The binder covers a patch on a bacterial transcriptional regulator where helices meet a pair of strands and a proline-rich loop. The surface mixes positively charged side chains with tyrosine rings and other nonpolar groups.

Target sequence: MGTPSARDKNCPPTATGTSVPYFPLESRHLQVRYALKESGNVNPDPFSRNCGSRKVIDRIGDRWSVLVVLTLADGEKRYGELAERIDGISQKMLTQTLRGLERDGIVTRTVHASVPPRVDYALTDLGRSLLDLVAGLEEWATRHLAEVEAAQARYDAR

Starting binder sequence: MSDEEILGELAKAFDAAESDEEKVEVYEAAKKKYGKKGMELLMEVYLFEVTDAFEKLGLMDKYMK

In silico complex, binder last:
Amino acid sequence: MGTPSARDKNCPPTATGTSVPYFPLESRHLQVRYALKESGNVNPDPFSRNCGSRKVIDRIGDRWSVLVVLTLADGEKRYGELAERIDGISQKMLTQTLRGLERDGIVTRTVHASVPPRVDYALTDLGRSLLDLVAGLEEWATRHLAEVEAAQARYDAR
Amino acid sequence: MSDEEILGELAKAFDAAESDEEKVEVYEAAKKKYGKKGMELLMEVYLFEVTDAFEKLGLMDKYMK
């Protein structure tokens, strides 16, 4: 069973129901600044390791969490399907990732009481809202791949 | 045997396990009787329960790669 955050008084709860204005992709830094401004600047602090918003940012910066979310985009999956689709993930890492995503409310684990039983993993509504951000990261990577590869080639030629 | 028949047998054994040690014994028996297939089928359904038993007994490094 998960435990609450140990440092809550320096990181008040994220306001529920608060709407954040949509910004164009080239203005994503403004979305972060807008959220900090609306919260009074001392509330969410992504630079504090124990702040709730920092923990969420750590989740979306985790490669395995991102890949699990992307893999579940088109529907629920069984453990073996996730393990097969995500090249290079170990059983230990996939298990830890799924537990963390379930604890965060991003993934739901459903046990079907059939004979034999079956377990499926799926994105929650919260998880689907994260998928848009993750898809944006993939879009950026695809759009800039040639530029990145050229920079890598110049570096490696040194 | 079909994957459903194997998993049915493993589920009965796992549901009968009352301790973390017994859950590990089911995992070992699945490996011995059905090899990699048995382990995969058991983990399809009991991933969190099996790994919780491994963690409580200090066996994660032995079984989880």
């Amino acid at each position: 069973m998960g435990t609450p955050s140990a440092r809550d008084k320096n990181c008040p709860p994220t306001a529920t129901g608060t709407s954040v204005p949509y910004f164009p992709l080239e203005s994503r830094h403004l979305q972060v600044r807008y959220a900090l401004k609306e919260s009074g600047n001392v509330n969410p602090d992504p630079f504090s390791r124990n702040c709730g918003s920092r923990k969420v940012i750590d989740r979306i910066g985790d490669r395995w969490s991102v890949l699990v979310v992307l893999t579940l985009a088109d529907g629920e999956k069984r453990y073996g399907e996730l393990a097969e689709r995500i090249d290079g993930i170990s059983q230990k890492m996939l298990t830890q990732t799924l537990r963390g995503l379930e604890r965060d409310g991003i993934v739901t684990r459903t046990v079907h009481a059939s004979v034999p039983p079956r377990v499926d993993y799926a994105l929650t509504d919260l998880g689907r809202s994260l998928l848009d951000l993750v898809a944006g990261l993939e879009e950026w990577a695809t759009r800039h791949l040639a530029e990145v590869e050229a920079a890598q080639a110049r570096y490696d030629a040194r | 045997m079909s994957d459903e028949e194997i998993l049915g047998e493993l589920a009965k054994a796992f549901d009968a396990a009352e301790s973390d040690e017994e859950k590990v014994e089911v995992y070992e028996a699945a490996k011995k009787k059905y090899g990699k297939k048995g382990m995969e089928l058991l983990m399809e359904v009991y991933l969190f329960e099996v790994t919780d038993a491994f963690e409580k007994l200090g066996l994660m490094d032995k079984y989880m790669k």

The binder is a helical miniprotein of 65 residues, so any residue numbered higher belongs to the target. All structures and binding effects here are computed predictions, not laboratory measurements. Each variant is built on the current lead and compared with it, beginning with the starting design.

## Variant 1

On binder helix 3, Val45 rests against target Pro117 and hydrogen-bonds through its backbone to Arg109, while Asp52 grazes Arg99. What do V45F and D52Q do?

Result: Predicted affinity falls sharply, and no reliable binding pose emerges. A phenyl ring may be too bulky beside Pro117, though removing a negative charge near Arg99 could also matter.

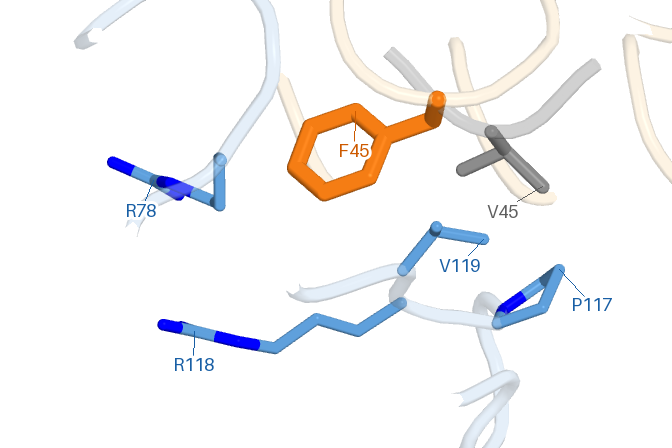
V45F overlaid on the lead's pose near target Pro117 and Val119, with the old side chain gray, the new one orange and target residues blue. Throughout, dashed lines are the polar contacts of just the one model drawn; some don't hold up in repeat predictions, and the text doesn't count them.

## Variant 2

Binder Glu44 hydrogen-bonds to the backbone of target Gly80, and its neighbor Val45 contacts Pro117. How does E44K with V45H fare?

Result: It underperforms badly in silico, with no dependable placement. Lysine cannot accept a hydrogen bond as glutamate can, and it brings positive charge toward target Arg78. Histidine may also fit poorly in valine's space.

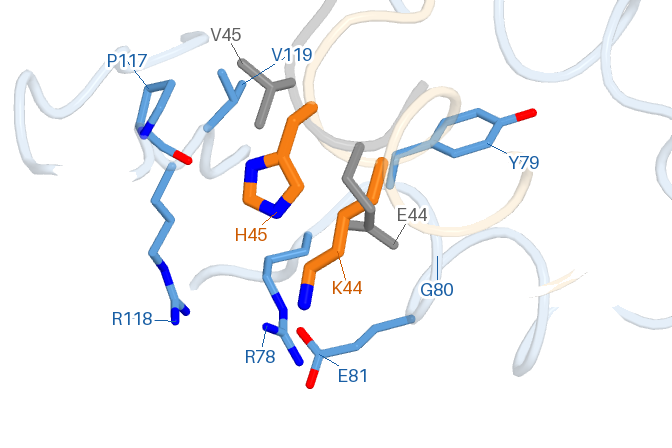
E44K and V45H overlaid on the lead's pose near target Arg78, Gly80 and Pro117.

## Variant 3

Further along helix 3, Leu47 lies against target Tyr79 and Thr95, and Glu55 forms a salt bridge with Arg99. What follows from L47Y and E55Q?

Result: Predicted affinity is far lower, and the complex is uncertain. Tyrosine may crowd the interface, while neutral glutamine cannot keep the salt bridge.

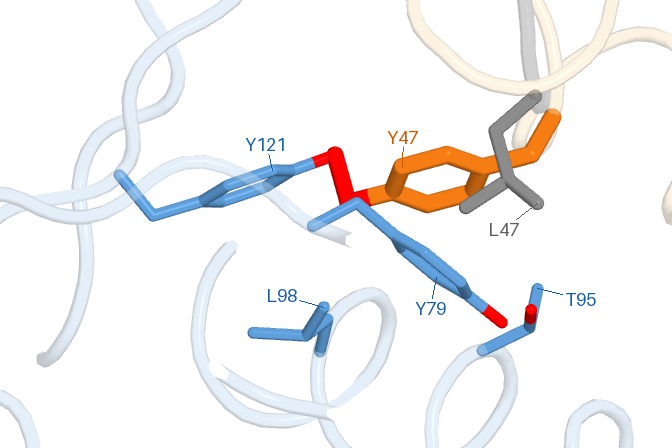
L47Y beside target Tyr79, Thr95 and Leu98.

## Variant 4

Leu7 on binder helix 1 contacts target Pro116, and Tyr46 on helix 3 brushes Pro117. What happens with L7A and Y46E?

Result: The variant loses any clear pose, and predicted affinity falls steeply. Shortening one side chain and charging the other probably removes nonpolar cover from the proline loop, and could disturb the binder's own fold.

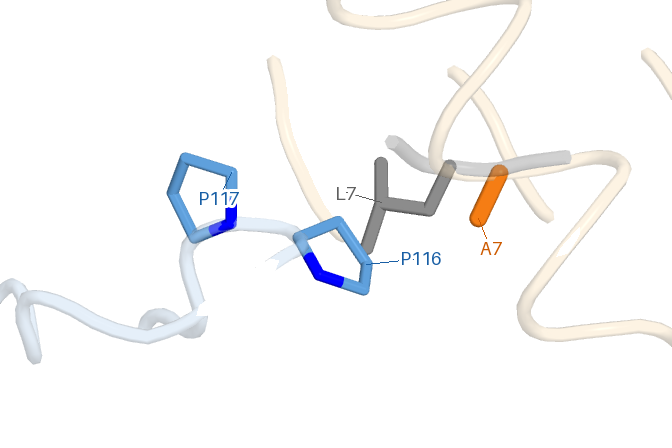
L7A beside target Pro116 and Pro117.

## Variant 5

Binder Leu47 and Thr51, a helical turn apart, both touch target Thr95, and Thr51 also hydrogen-bonds to Arg99. How do L47P and T51L compare with the current lead?

Result: Predicted affinity is much lower, with no convincing bound arrangement. Proline is the likelier cause, since it lacks the backbone NH that a helix needs and could kink helix 3.

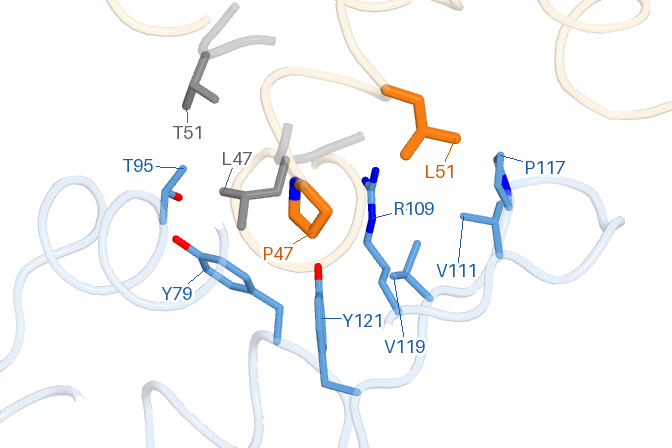
L47P and T51L with target Tyr79, Thr95 and Arg109.

## Variant 6

Binder Leu47 meets target Tyr79 and Thr95, while the terminal Lys65 only skims Ser90, Gln91 and Lys92. What is the effect of L47A with K65Q?

Result: Predicted affinity rises, and both mutations pass into the current lead. Ala47 keeps the Tyr79 contact but leaves Thr95, and Gln65 has no steady partner. Binder Met43 now meets Tyr79 and Gln91, and Tyr63 meets Lys92, although Phe48 loses a backbone hydrogen bond to Arg99. Small, helix-friendly alanine may let the binder settle more comfortably, and shedding a positive charge near Lys92 may also help.

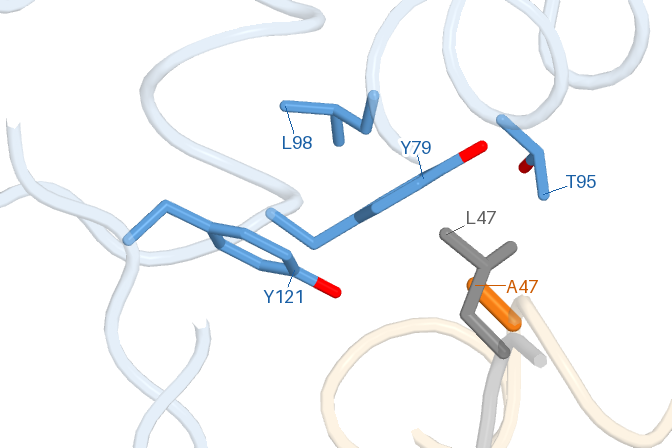
L47A beside target Tyr79, Thr95 and Leu98.

## Variant 7

Binder Glu44 still bonds to the target's Gly80 backbone, and Met64 in the tail lightly touches Lys92. What do E44V and M64L bring?

Result: The pair underperforms heavily in silico and yields no trustworthy pose. Valine's side chain cannot hydrogen-bond, which seems a greater cost than the conservative change in the tail.

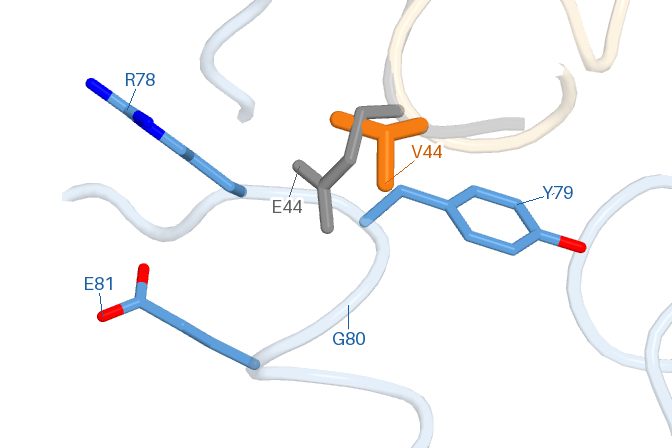
E44V near target Arg78, Tyr79 and Gly80.

## Variant 8

On binder helix 3, Phe48 nestles among target Thr95, Leu98, Arg99, Arg109 and Tyr121, whereas Glu40 just reaches Gln91. How does E40L with F48S perform?

Result: Predicted affinity falls a long way, and the binder's position is unresolved. Small, polar serine probably leaves empty the pocket that the aromatic ring fills.

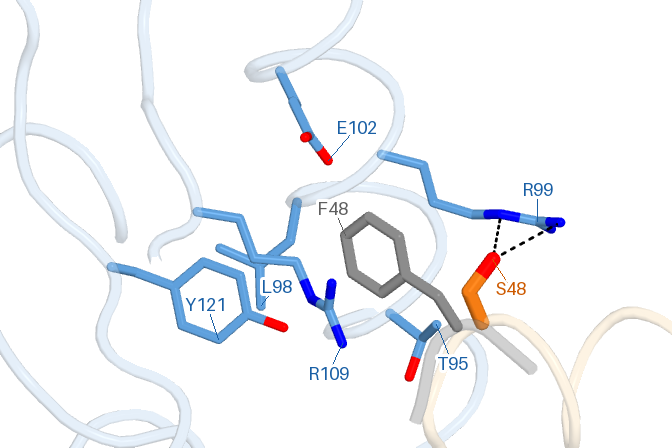
F48S among target Thr95, Leu98, Arg99, Arg109 and Tyr121.

## Variant 9

Tyr63 on binder helix 4 leans on target Lys92, and Glu40 grazes Gln91. What if E40L is paired with Y63H?

Result: Predicted affinity is lower. His63 has no lasting contact and Leu40 remains marginal. Elsewhere, binder Met39 gains contact with Gln91, Glu44 touches Arg78, and Phe48 regains its backbone bond to Arg99. Losing the tyrosine's packing may outweigh these gains. Because a pose survives with E40L here, F48S looks like the main problem in the previous variant.

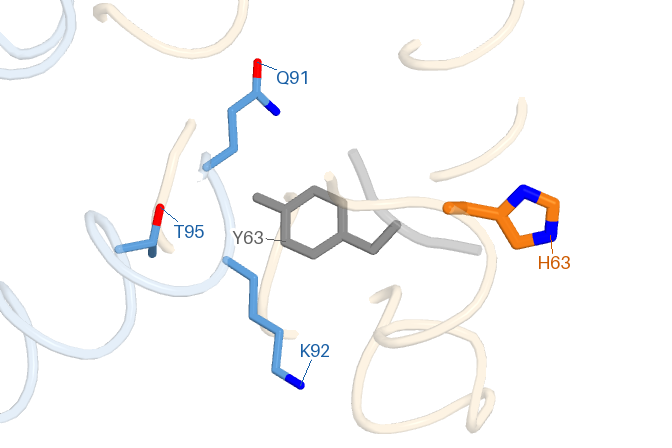
Y63H near target Gln91, Lys92 and Thr95.

## Variant 10

Binder Ala47 sits against target Tyr79, and Tyr63 against Lys92. Where do A47H and Y63E take the design?

Result: It greatly underperforms in silico, without a credible complex. Histidine may crowd position 47, as tyrosine may have done. Glutamate could in principle pair with Lys92, but it gives up the aromatic packing surface.

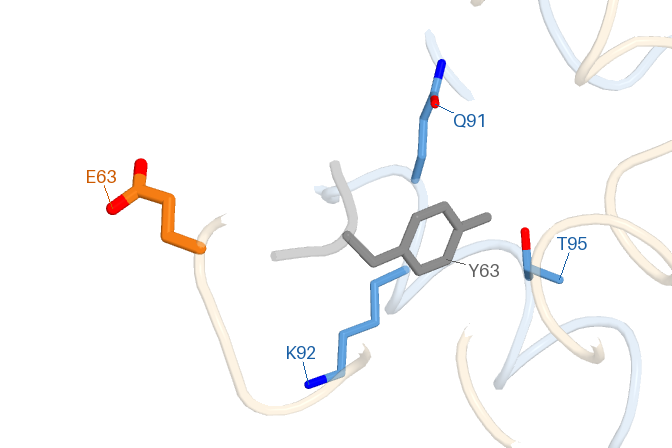
Y63E overlaid on the lead's pose near target Gln91 and Lys92.

## Variant 11

Binder Leu7 covers target Pro116, and Glu55 pairs with Arg99. What comes of L7H and E55D?

Result: Predicted affinity is far lower. His7 still touches Pro116, but Asp55 makes no stable contact. Arg99 instead forms a salt bridge with binder Asp52 and a backbone hydrogen bond with Phe48. Aspartate is probably too short at position 55, and histidine may be a poorer partner for proline than leucine is.

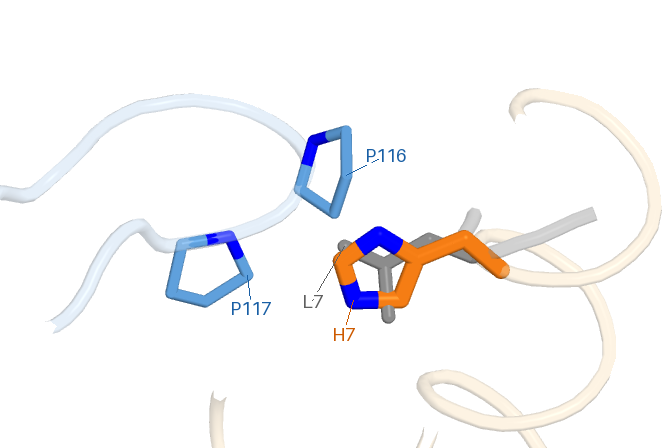
L7H beside target Pro116 and Pro117.

## Variant 12

Binder Glu44 bonds to target Gly80, and Asp52 lies at the fringe of Arg99. How do the hydrophobic replacements E44I and D52F fare?

Result: Predicted affinity falls drastically, leaving no well-defined pose. The likely costs are the Gly80 hydrogen bond and two negative charges facing a basic surface.

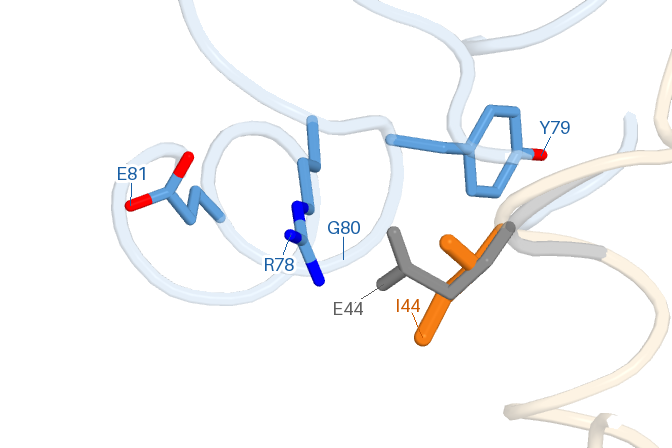
E44I near target Arg78, Tyr79 and Gly80.

## Variant 13

Ala11 on binder helix 1 now only brushes target Pro117, while Glu55 bridges to Arg99. What do A11E and E55T change?

Result: The variant underperforms in silico by a wide margin. Glu11 lies against Pro117, but Thr55 has no steady partner and binder Tyr63 leaves Lys92. Arg99 again turns to Asp52 and the Phe48 backbone bond. The repeated pattern suggests that these cannot replace Glu55, though neither variant changes it alone.

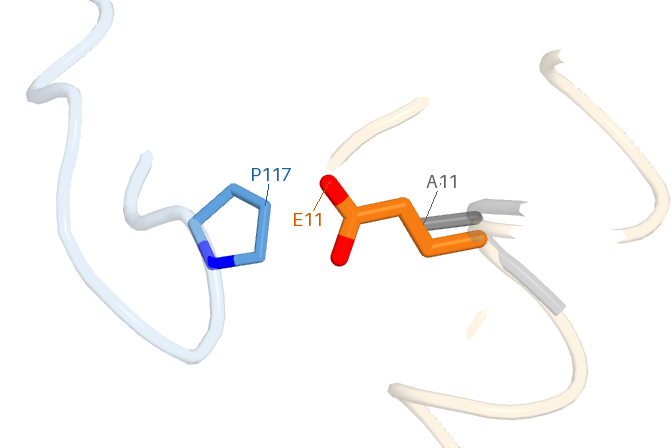
A11E beside target Pro117.

## Variant 14

On binder helix 3, Glu49 forms a salt bridge with target Arg109, and Glu44 bonds to Gly80. What happens under E44V and E49L?

Result: Predicted affinity is much lower, and the binder cannot be placed with confidence. Neither nonpolar side chain can make the interaction it replaces, so both may contribute.

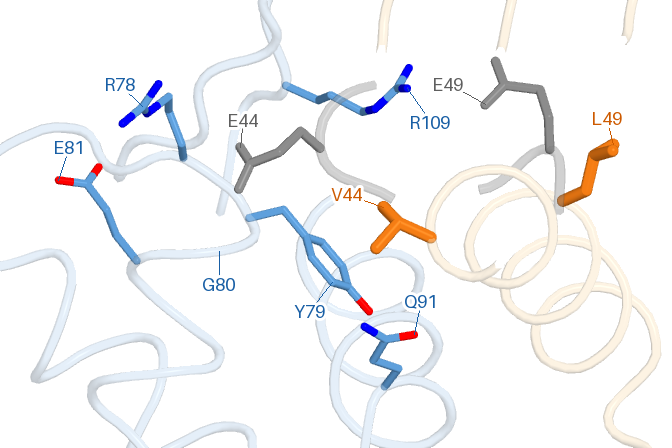
E44V and E49L overlaid on the lead's pose near target Gly80 and Arg109.

## Variant 15

Binder Ala47 touches target Tyr79, and Asp52 makes glancing contact with Arg99. What does trimming both, with A47G and D52A, do?

Result: Predicted affinity falls sharply, with no settled pose. Glycine removes the methyl group facing Tyr79 and tends to loosen helices, so position 47 may have a lower size limit. The lost charge at position 52 is another possible cause.

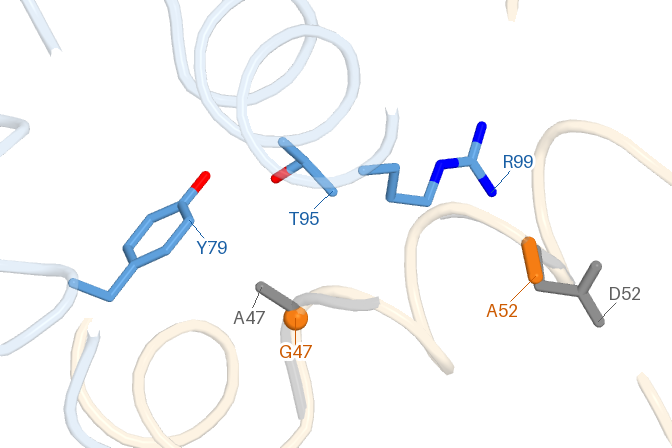
A47G and D52A overlaid on the lead's pose near target Tyr79, Thr95 and Arg99.

## Variant 16

In the current lead, Glu44 bonds to the backbone of target Gly80, and Thr51 rests on Thr95. How does E44D with T51L perform?

Result: It outperforms in silico, and both mutations are kept. Asp44 preserves the Gly80 bond and adds a salt bridge to Arg78, while Leu51 spreads across Thr95, Gln96 and Arg99. Binder Gln65 gains a backbone hydrogen bond to Ser90, and Tyr63 loses Lys92. A better-placed acid and broader nonpolar packing may both help. Leucine's fit here also points to proline as the trouble in variant 5.

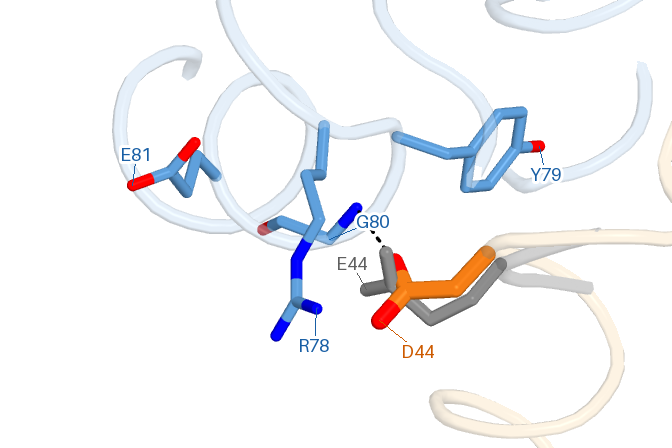
E44D near target Arg78, Tyr79 and Gly80.

## The overall best

Variant 16 is the best design, carrying E44D, L47A, T51L and K65Q. Its predicted affinity is far higher than that of the start, and its interface is modelled with confidence.

Final sequence: MSDEEILGELAKAFDAAESDEEKVEVYEAAKKKYGKKGMELLMDVYAFEVLDAFEKLGLMDKYMQ

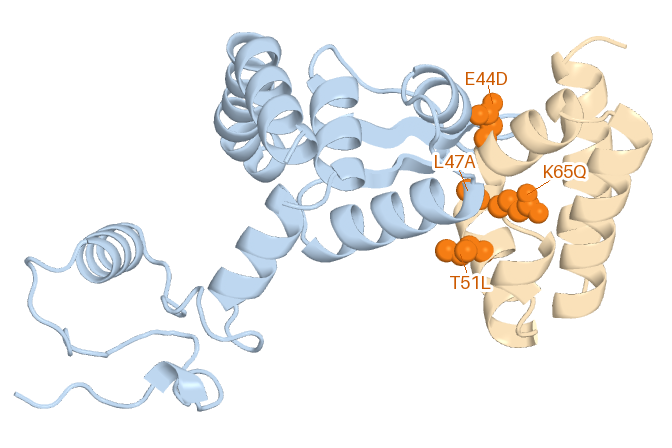
The final complex, with the target pale blue, the binder pale orange and the side chains that differ from the start as orange spheres.

## What does this target want from a binder?

The predictions favor an interface carried by binder helix 3, with a nonpolar center. Phe48 fills the pocket by target Leu98 and Tyr121, a small alanine at 47 faces Tyr79, and leucine at 51 lies across Thr95, Gln96 and Arg99. Around this center, they favor acids of suitable reach for the target's arginines: Asp44 for Arg78 and the Gly80 backbone, Glu49 for Arg109, and Glu55 for Arg99. At the edges, nonpolar Leu7 and Val45 cover the target's prolines, while Met43, Met60 and Met64 cover the stretch at Gln91 and Lys92.

The predictions disfavor nonpolar or positive residues at binder position 44, rings at 45, bulky rings or helix breakers at 47, serine at 48, leucine at 49, and shorter or neutral residues at 55. Because every variant changes two positions, each of these preferences is an inference from paired mutations.